Engineer: The target is a Katanobacteria protein containing the N-terminal domain of the ATP synthase F1 delta/epsilon subunit. The site is a set of beta strands and nearby loops, and the binder is a nanobody.

Target sequence: MLNTIPKDIKLFLNMQSQDRVFHKGGVETVTGLNDKGEFDILPQHANFISLVRNYIIIDKGLKTEKKFAIAKGILRTTKNRVDIFLD

Starting nanobody: QVQLVESGGGMVQPGGSLRLSCAASGFTFSSYVMSWVRRAPGKGPEWVSTIFRDGSNTYYADSVKGRFTISRDNAKNTLYLQMNSLKPEDTALYYCARNNNLELSTDGLDYWGQGTQVTVSS

The predicted pose of the binder on its target:
Amino acid sequence: MLNTIPKDIKLFLNMQSQDRVFHKGGVETVTGLNDKGEFDILPQHANFISLVRNYIIIDKGLKTEKKFAIAKGILRTTKNRVDIFLD
Amino acid sequence: QVQLVESGGGMVQPGGSLRLSCAASGFTFSSYVMSWVRRAPGKGPEWVSTIFRDGSNTYYADSVKGRFTISRDNAKNTLYLQMNSLKPEDTALYYCARNNNLELSTDGLDYWGQGTQVTVSS
């Protein structure tokens, strides 16, 4: 029995500072950097909170990859949503 | 009025070095992320390097990592690019640009200088 066609599940990313939105929309992955190193957020990730610094990469390794310069921020995941709050 | 004026380009042999400067005026330089972009003959713009407002973080395209160093002097409103171990493929018109959206690309660069030519050949 074929169970299903694989779901095309994406993350919804909201990356903003107090006064600007830098990205709002669907992405495949989010990559950040904390004191333990680089980490990846994929769809259906468990709840997770981390400081982030230096950069954020959207869709690392894909044709739609974008990389952002940041100083510091807080990354929070809930279900398929990633919120990044930048200083 | 925002102005960005690049200088320091020239002709150099492979393996040589050059230091580019960009004089900024007409805006609060220390409040902006700044980037270097280059355009090789017959090609579109290529992002080279970016430096954060206070100089704390620097970012480089893979093609220049280890050879180029971006820096800034906020007291002098000047952006720099030290280019070492130059290769023929580094030949391009080099632009200083103000980065408005933090992206490490050519997107979101709202003001560009006129460029300074770097030519690397035997």

How do they meet?

Analyst: Every structure and binding outcome here is computed rather than measured. Numbering runs sequentially along each chain, without an antibody scheme. The binder's CDR3 pairs backbone to backbone with target strand residues K67 and A69, and also reaches target F22 and R20. CDR2 covers target A69 to A71 and the loop residue N54. Each variant is built on, and compared with, the best design so far, the incumbent.

Engineer: What does E103W+L104V do in CDR3?

Analyst: Binder E103 rests against target K66 and F68, while L104 touches K67 and F68 and shares a backbone hydrogen bond with K67. The variant is predicted to bind far worse. No reliable pose emerges, so neither change can be singled out.

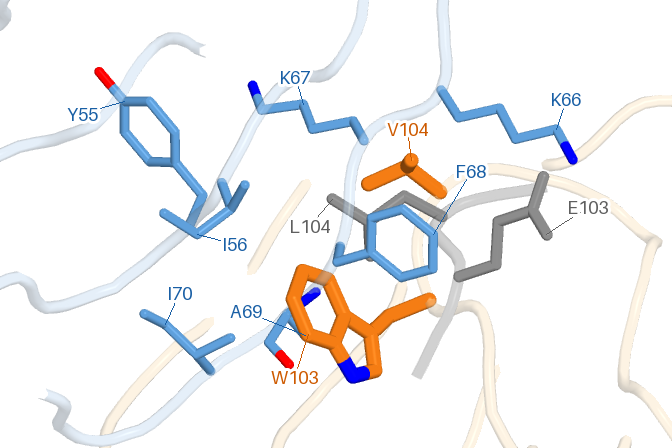
E103W+L104V overlaid on the earlier pose near target K66, K67 and F68, with old side chains gray, new ones orange and target residues blue. Here and below, any dashes link polar atoms that lie close in one sampled model; the discussion ignores those that don't recur across predictions.

Engineer: And Y59F, in CDR2?

Analyst: Binder Y59 hydrogen-bonds to the backbone of target N54 and I70 and lies against N54 and A69. The change is predicted to be very harmful, leaving the binder's placement uncertain. Phenylalanine lacks only the hydroxyl, which suggests that this group's hydrogen bonding matters.

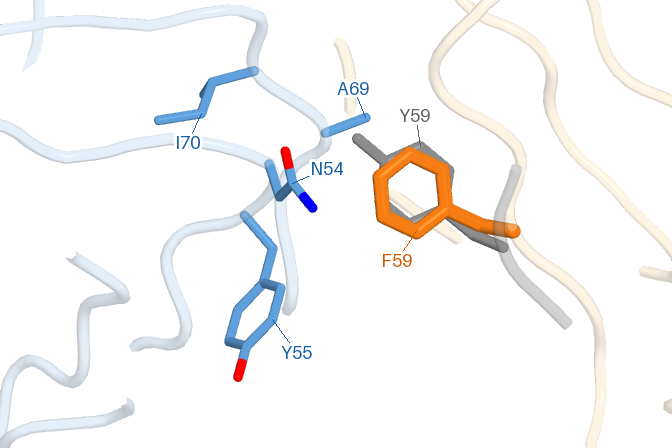
Y59F beside target N54, A69 and I70.

Engineer: What about L102M?

Analyst: Binder L102 leans on target F22 and pairs its backbone with A69. With methionine, the design is far less likely to bind, by the model. There is no dependable structure, but a flexible, unbranched chain may fill this hydrophobic spot poorly.

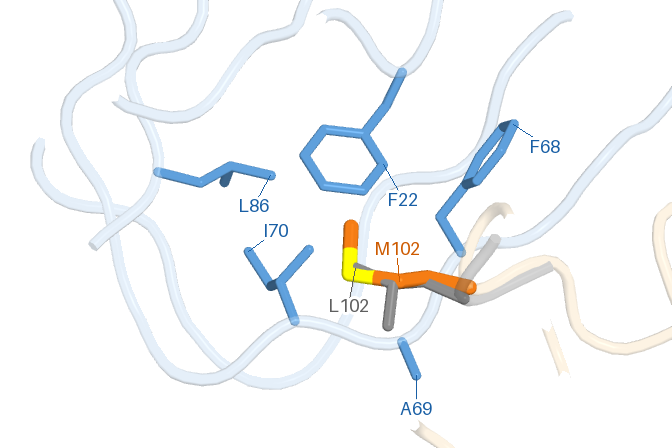
L102M near target F22, F68 and A69.

Engineer: How does Y59D+L104V fare?

Analyst: The binder's tyrosine bonds to the backbone of target N54 and I70, and its leucine contacts K67 and F68. This pair underperforms badly in silico, and its contacts cannot be assigned. Losing the tyrosine could be enough, given Y59F, though valine may contribute.

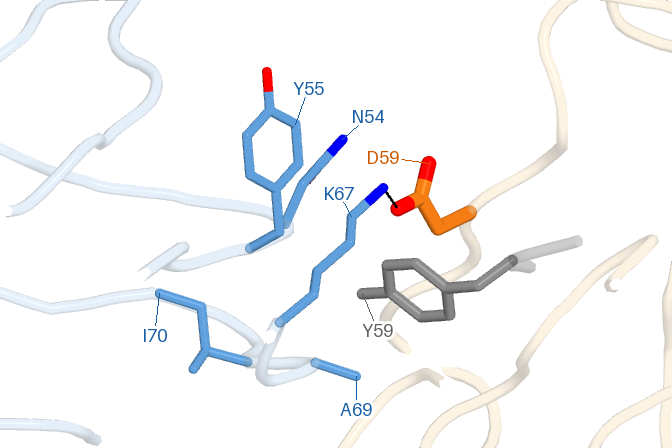
Y59D with target N54, A69 and I70.

Engineer: Take N57K, in CDR2.

Analyst: Binder N57 makes a hydrogen bond to the backbone of target I70. Lysine is predicted to bind worse, with no trustworthy pose. A long, positive side chain may be unwelcome at a site already rich in lysine and arginine.

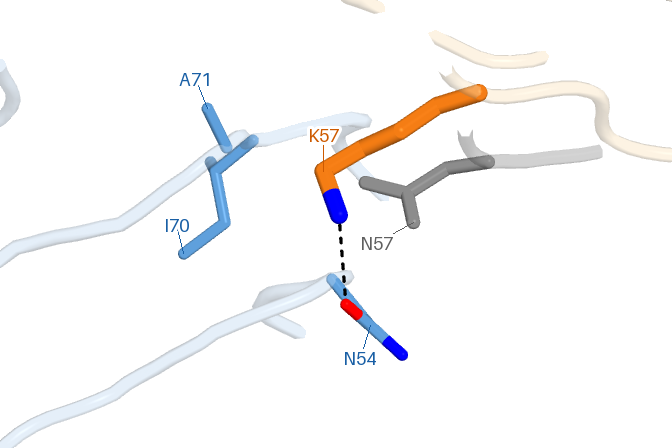
N57K next to target N54, I70 and A71.

Engineer: What happens with F52I+L104Y?

Analyst: Binder F52, in CDR2, lies across target A69, I70 and A71, and L104 sits against K67 and F68. Predicted binding is much worse. The complex is unresolved, and with both ends of the strand contact altered, the cause stays open.

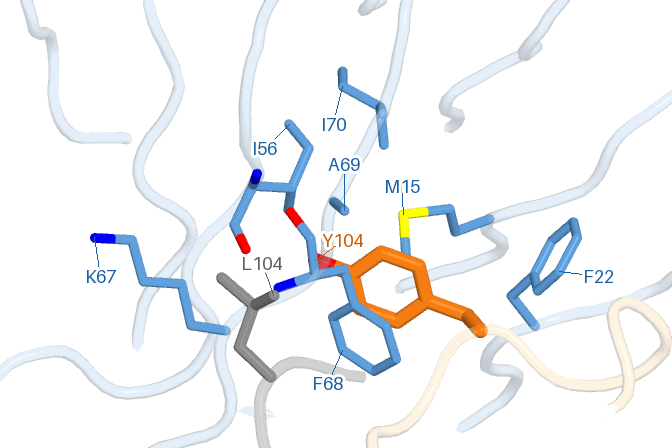
L104Y overlaid on the earlier pose near target F22, K67 and F68.

Engineer: And N57D+L104Y?

Analyst: This replaces the binder's asparagine that bonds to target I70, along with the leucine on K67 and F68. It underperforms heavily in silico and has no clear placement. L104Y is common to this variant and the previous one, so its bulk is a suspect, but neither isolates it.

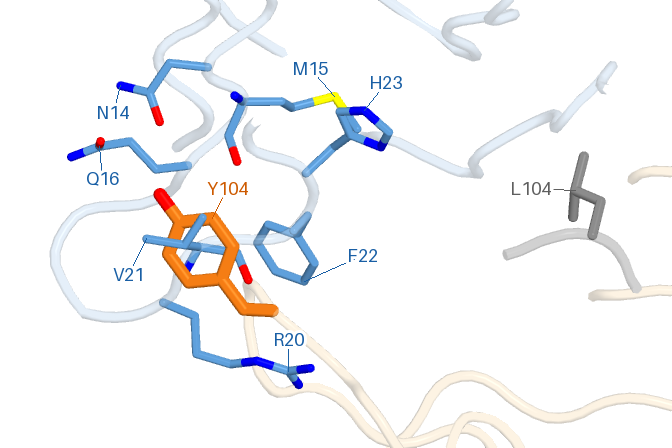
L104Y overlaid on the earlier pose, with target R20, V21 and F22.

Engineer: What of N100E+E103D, both in CDR3?

Analyst: The backbone of binder N100 hydrogen-bonds to target R20, and E103 touches K66 and F68. By the model, the variant is much less likely to bind. No reliable contacts explain why, but adding negative charge near this basic site is apparently not sufficient.

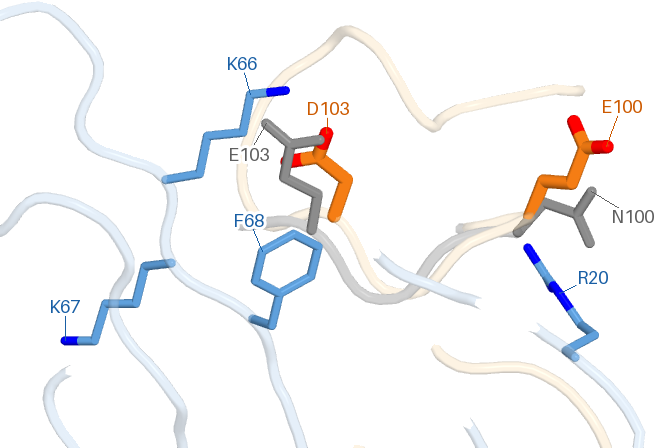
N100E+E103D overlaid on the earlier pose near target R20, K66 and F68.

Engineer: How about F52K+N100Y?

Analyst: Binder F52 covers target A69 to A71, and N100 has its backbone bond to R20. Together the changes are predicted to be very harmful, so the starting design remains the incumbent. The pose is uncertain, though putting a charge on that nonpolar stretch is one plausible cost.

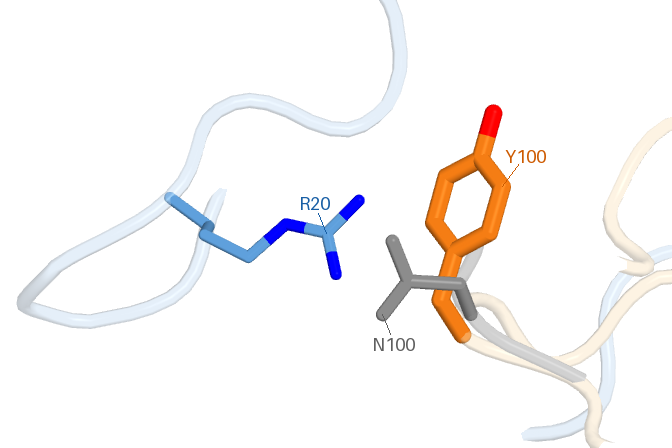
N100Y overlaid on the earlier pose beside target R20.

Engineer: What does F52W+N57Y do?

Analyst: Again binder F52 lies on target A69 to A71, while N57 bonds to the I70 backbone. This variant is predicted to bind better and becomes the incumbent. W52 keeps the same partners, Y57 trades the backbone bond for packing against target N54 and A71, and binder Y59 gains a hydrogen bond to N54. Better coverage around N54 may be the reason, although the two changes cannot be separated.

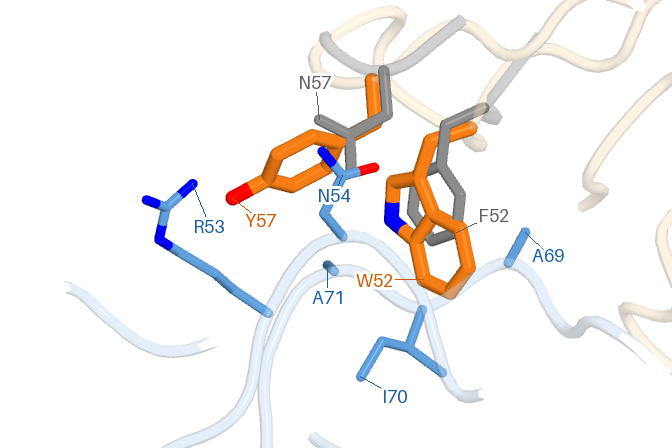
F52W+N57Y with target N54, A69, I70 and A71.

Engineer: From there, Y57W?

Analyst: Binder Y57 rests on target N54 and A71. Tryptophan underperforms by a wide margin in silico and yields no credible pose. Its double ring may be too large for a space that accepts tyrosine.

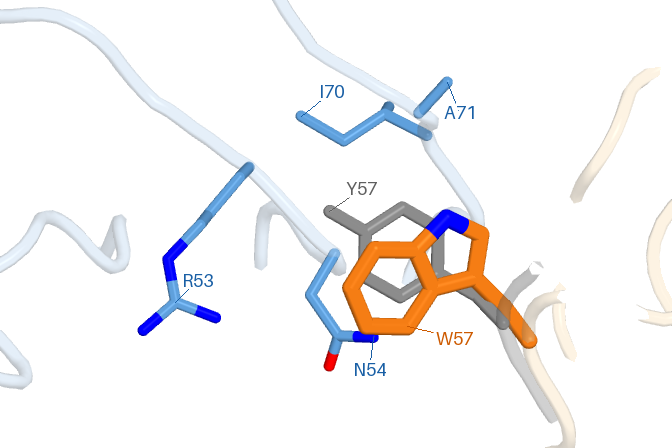
Y57W near target R53, N54 and A71.

Engineer: And W52V?

Analyst: Binder W52 spans target A69, I70 and A71. Valine outperforms it in silico and is carried forward alongside Y57. V52 touches the same residues, while contacts shift elsewhere. In CDR1, the binder's S31 backbone now bonds to target R20 and Y32 lies against it, although binder R53 also comes close to that like charge. Binder Y59 loses its packing on N54 and its bond to I70, and N100 loses its backbone bond to R20. The smaller side chain may let the nanobody settle with CDR1 nearer the target.

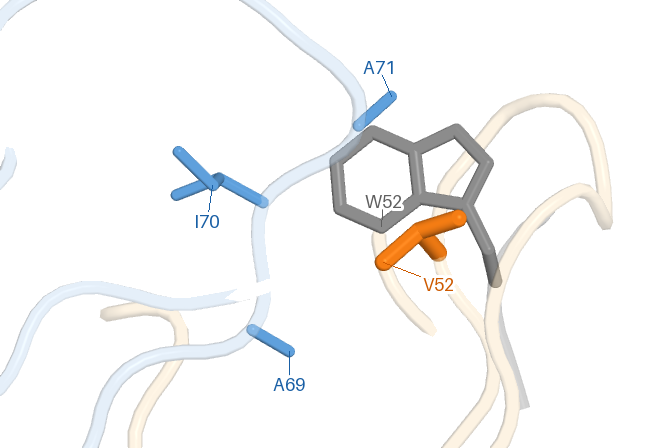
W52V against target A69, I70 and A71.

Engineer: What comes of N100Y+L102D?

Analyst: Binder N100 now only grazes target R20 and F22, whereas L102 nestles against F22 and F68 and pairs its backbone with A69. The variant is far less likely to bind, by the model, and its arrangement is unclear. A carboxylate between two phenylalanines is probably costly, but N100Y may share the blame.

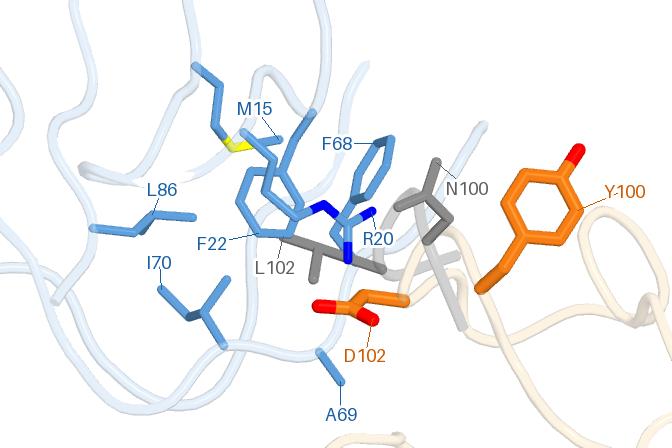
N100Y+L102D near target R20, F22 and F68.

Engineer: Consider V33L, in CDR1.

Analyst: Binder V33 just brushes target A69. The change is predicted to be harmful. Leucine makes no more of that contact, while binder S31 and Y32 lose their hold on target R20 and V52 comes off A69. Binder N100 gains hydrogen bonds to R20 and Y59 packs against N54 again, apparently without compensating. The extra bulk may nudge CDR1 away.

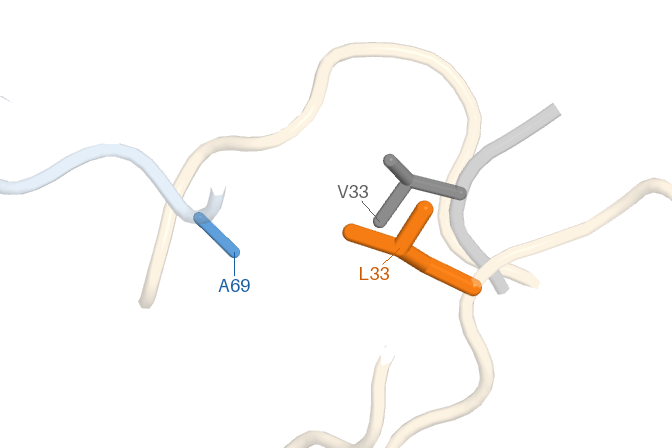
V33L beside target A69.

Engineer: What about Y57R+E103W?

Analyst: In the incumbent, binder Y57 hydrogen-bonds to target R53 and contacts it, N54 and A71. Binder E103 touches F68 and forms a salt bridge with K66. This pair is predicted to bind far worse, with no settled pose. Adding a positive charge and removing a negative one could both be unfavorable on this basic surface.

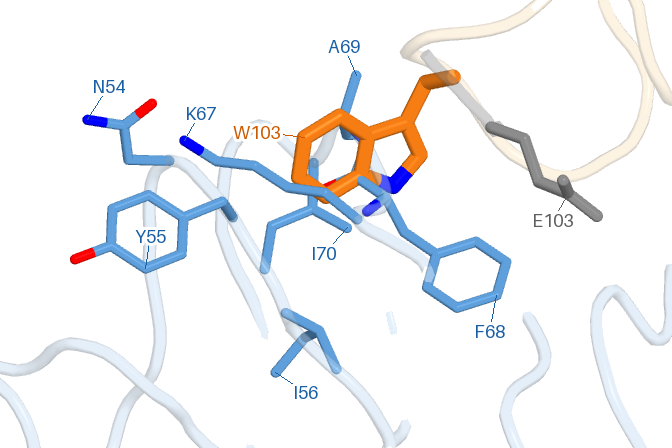
E103W overlaid on the earlier pose near target Y55, K67 and F68.

Engineer: And V33F+V52W?

Analyst: Binder V33 scarcely reaches target A69, and V52 sits on A69 to A71. The combination underperforms severely in silico and cannot be placed reliably. Since W52 is compatible with a defined pose when position 33 is valine, crowding by F33, alone or with the tryptophan, seems likely.

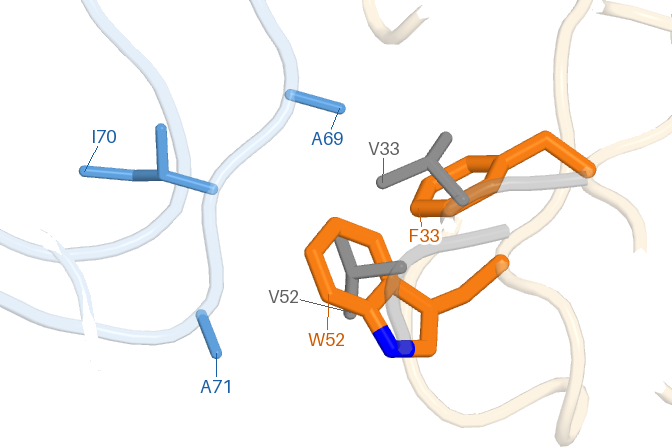
V33F+V52W with target A69, I70 and A71.

Engineer: How does Y32E+R53K compare?

Analyst: Binder Y32 lies against target R20. Binder R53, in CDR2, is near that same positive residue and hydrogen-bonds to the backbone of target D87. The variant is more likely to bind, by the model, and becomes the incumbent. E32 forms a salt bridge with R20, and K53 keeps the D87 bond without the close approach of like charges. Binder Y59 recovers its N54 packing and I70 bond, while E103 loses its salt bridge to K66. Better charge matching around R20 is the likely gain, though neither change is isolated.

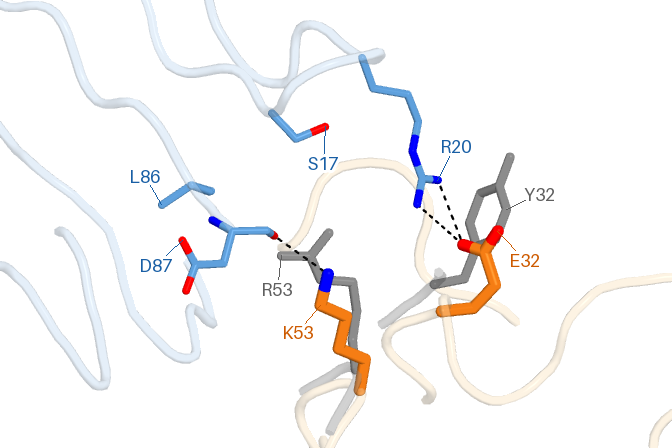
Y32E+R53K near target R20 and D87.

Engineer: What does L102I do?

Analyst: Binder L102 contacts target F22 and F68, with its backbone bonded to A69. The change is predicted to be harmless but of no clear benefit, so the incumbent stays. Isoleucine preserves those contacts, and a backbone bond to target R20 passes from binder S31 to N100. Either branched isomer seems to suit this spot.

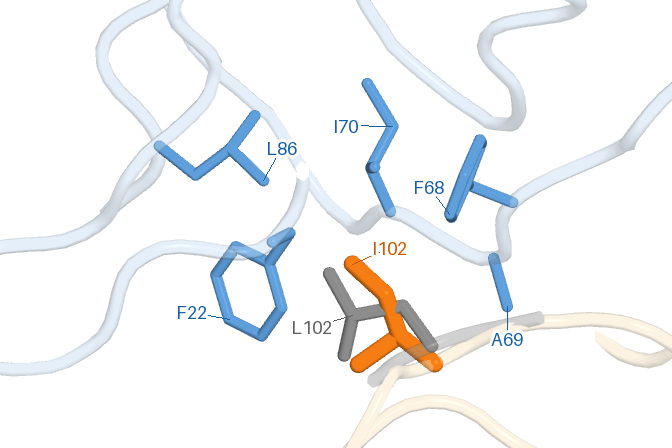
L102I beside target F22, F68 and A69.

Engineer: Which design is best overall?

Analyst: The one carrying Y32E+F52V+R53K+N57Y relative to the start. It is predicted to bind far better than the starting nanobody, and its interface is modelled with confidence.

Final nanobody: QVQLVESGGGMVQPGGSLRLSCAASGFTFSSEVMSWVRRAPGKGPEWVSTIVKDGSYTYYADSVKGRFTISRDNAKNTLYLQMNSLKPEDTALYYCARNNNLELSTDGLDYWGQGTQVTVSS

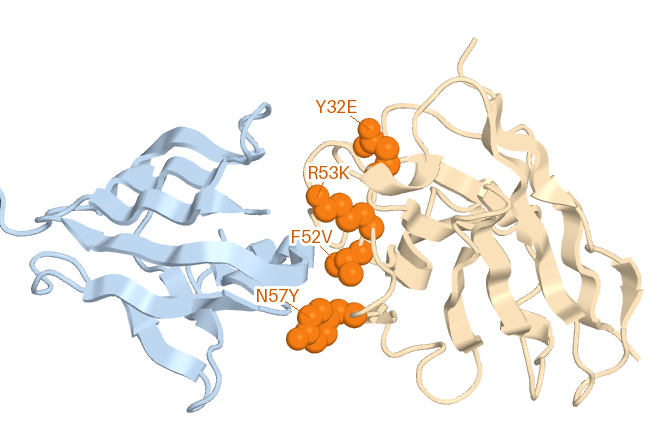
The whole final complex, with the target pale blue, the binder pale orange and side chains that differ from the start as orange spheres.

Engineer: So what does this target want from a binder?

Analyst: The predictions favor a CDR3 that pairs its backbone with target K67 and A69, with leucine or isoleucine at binder position 102 against F22 and F68. They also favor keeping E103 and L104, though the evidence there comes only from paired changes.

In CDR2, they favor a compact valine at 52 over target A69 to A71, tyrosine at 57 against target R53, N54 and A71, and tyrosine at 59 with its hydroxyl available for hydrogen bonding. Around target R20, the preferred combination is an acidic residue at binder 32 with lysine at binder 53, which bonds to the target's D87 backbone.

The predictions argue against enlarging binder V33, putting tryptophan or a positive charge at 57, removing the hydroxyl at 59, and placing methionine or, probably, a charge at 102.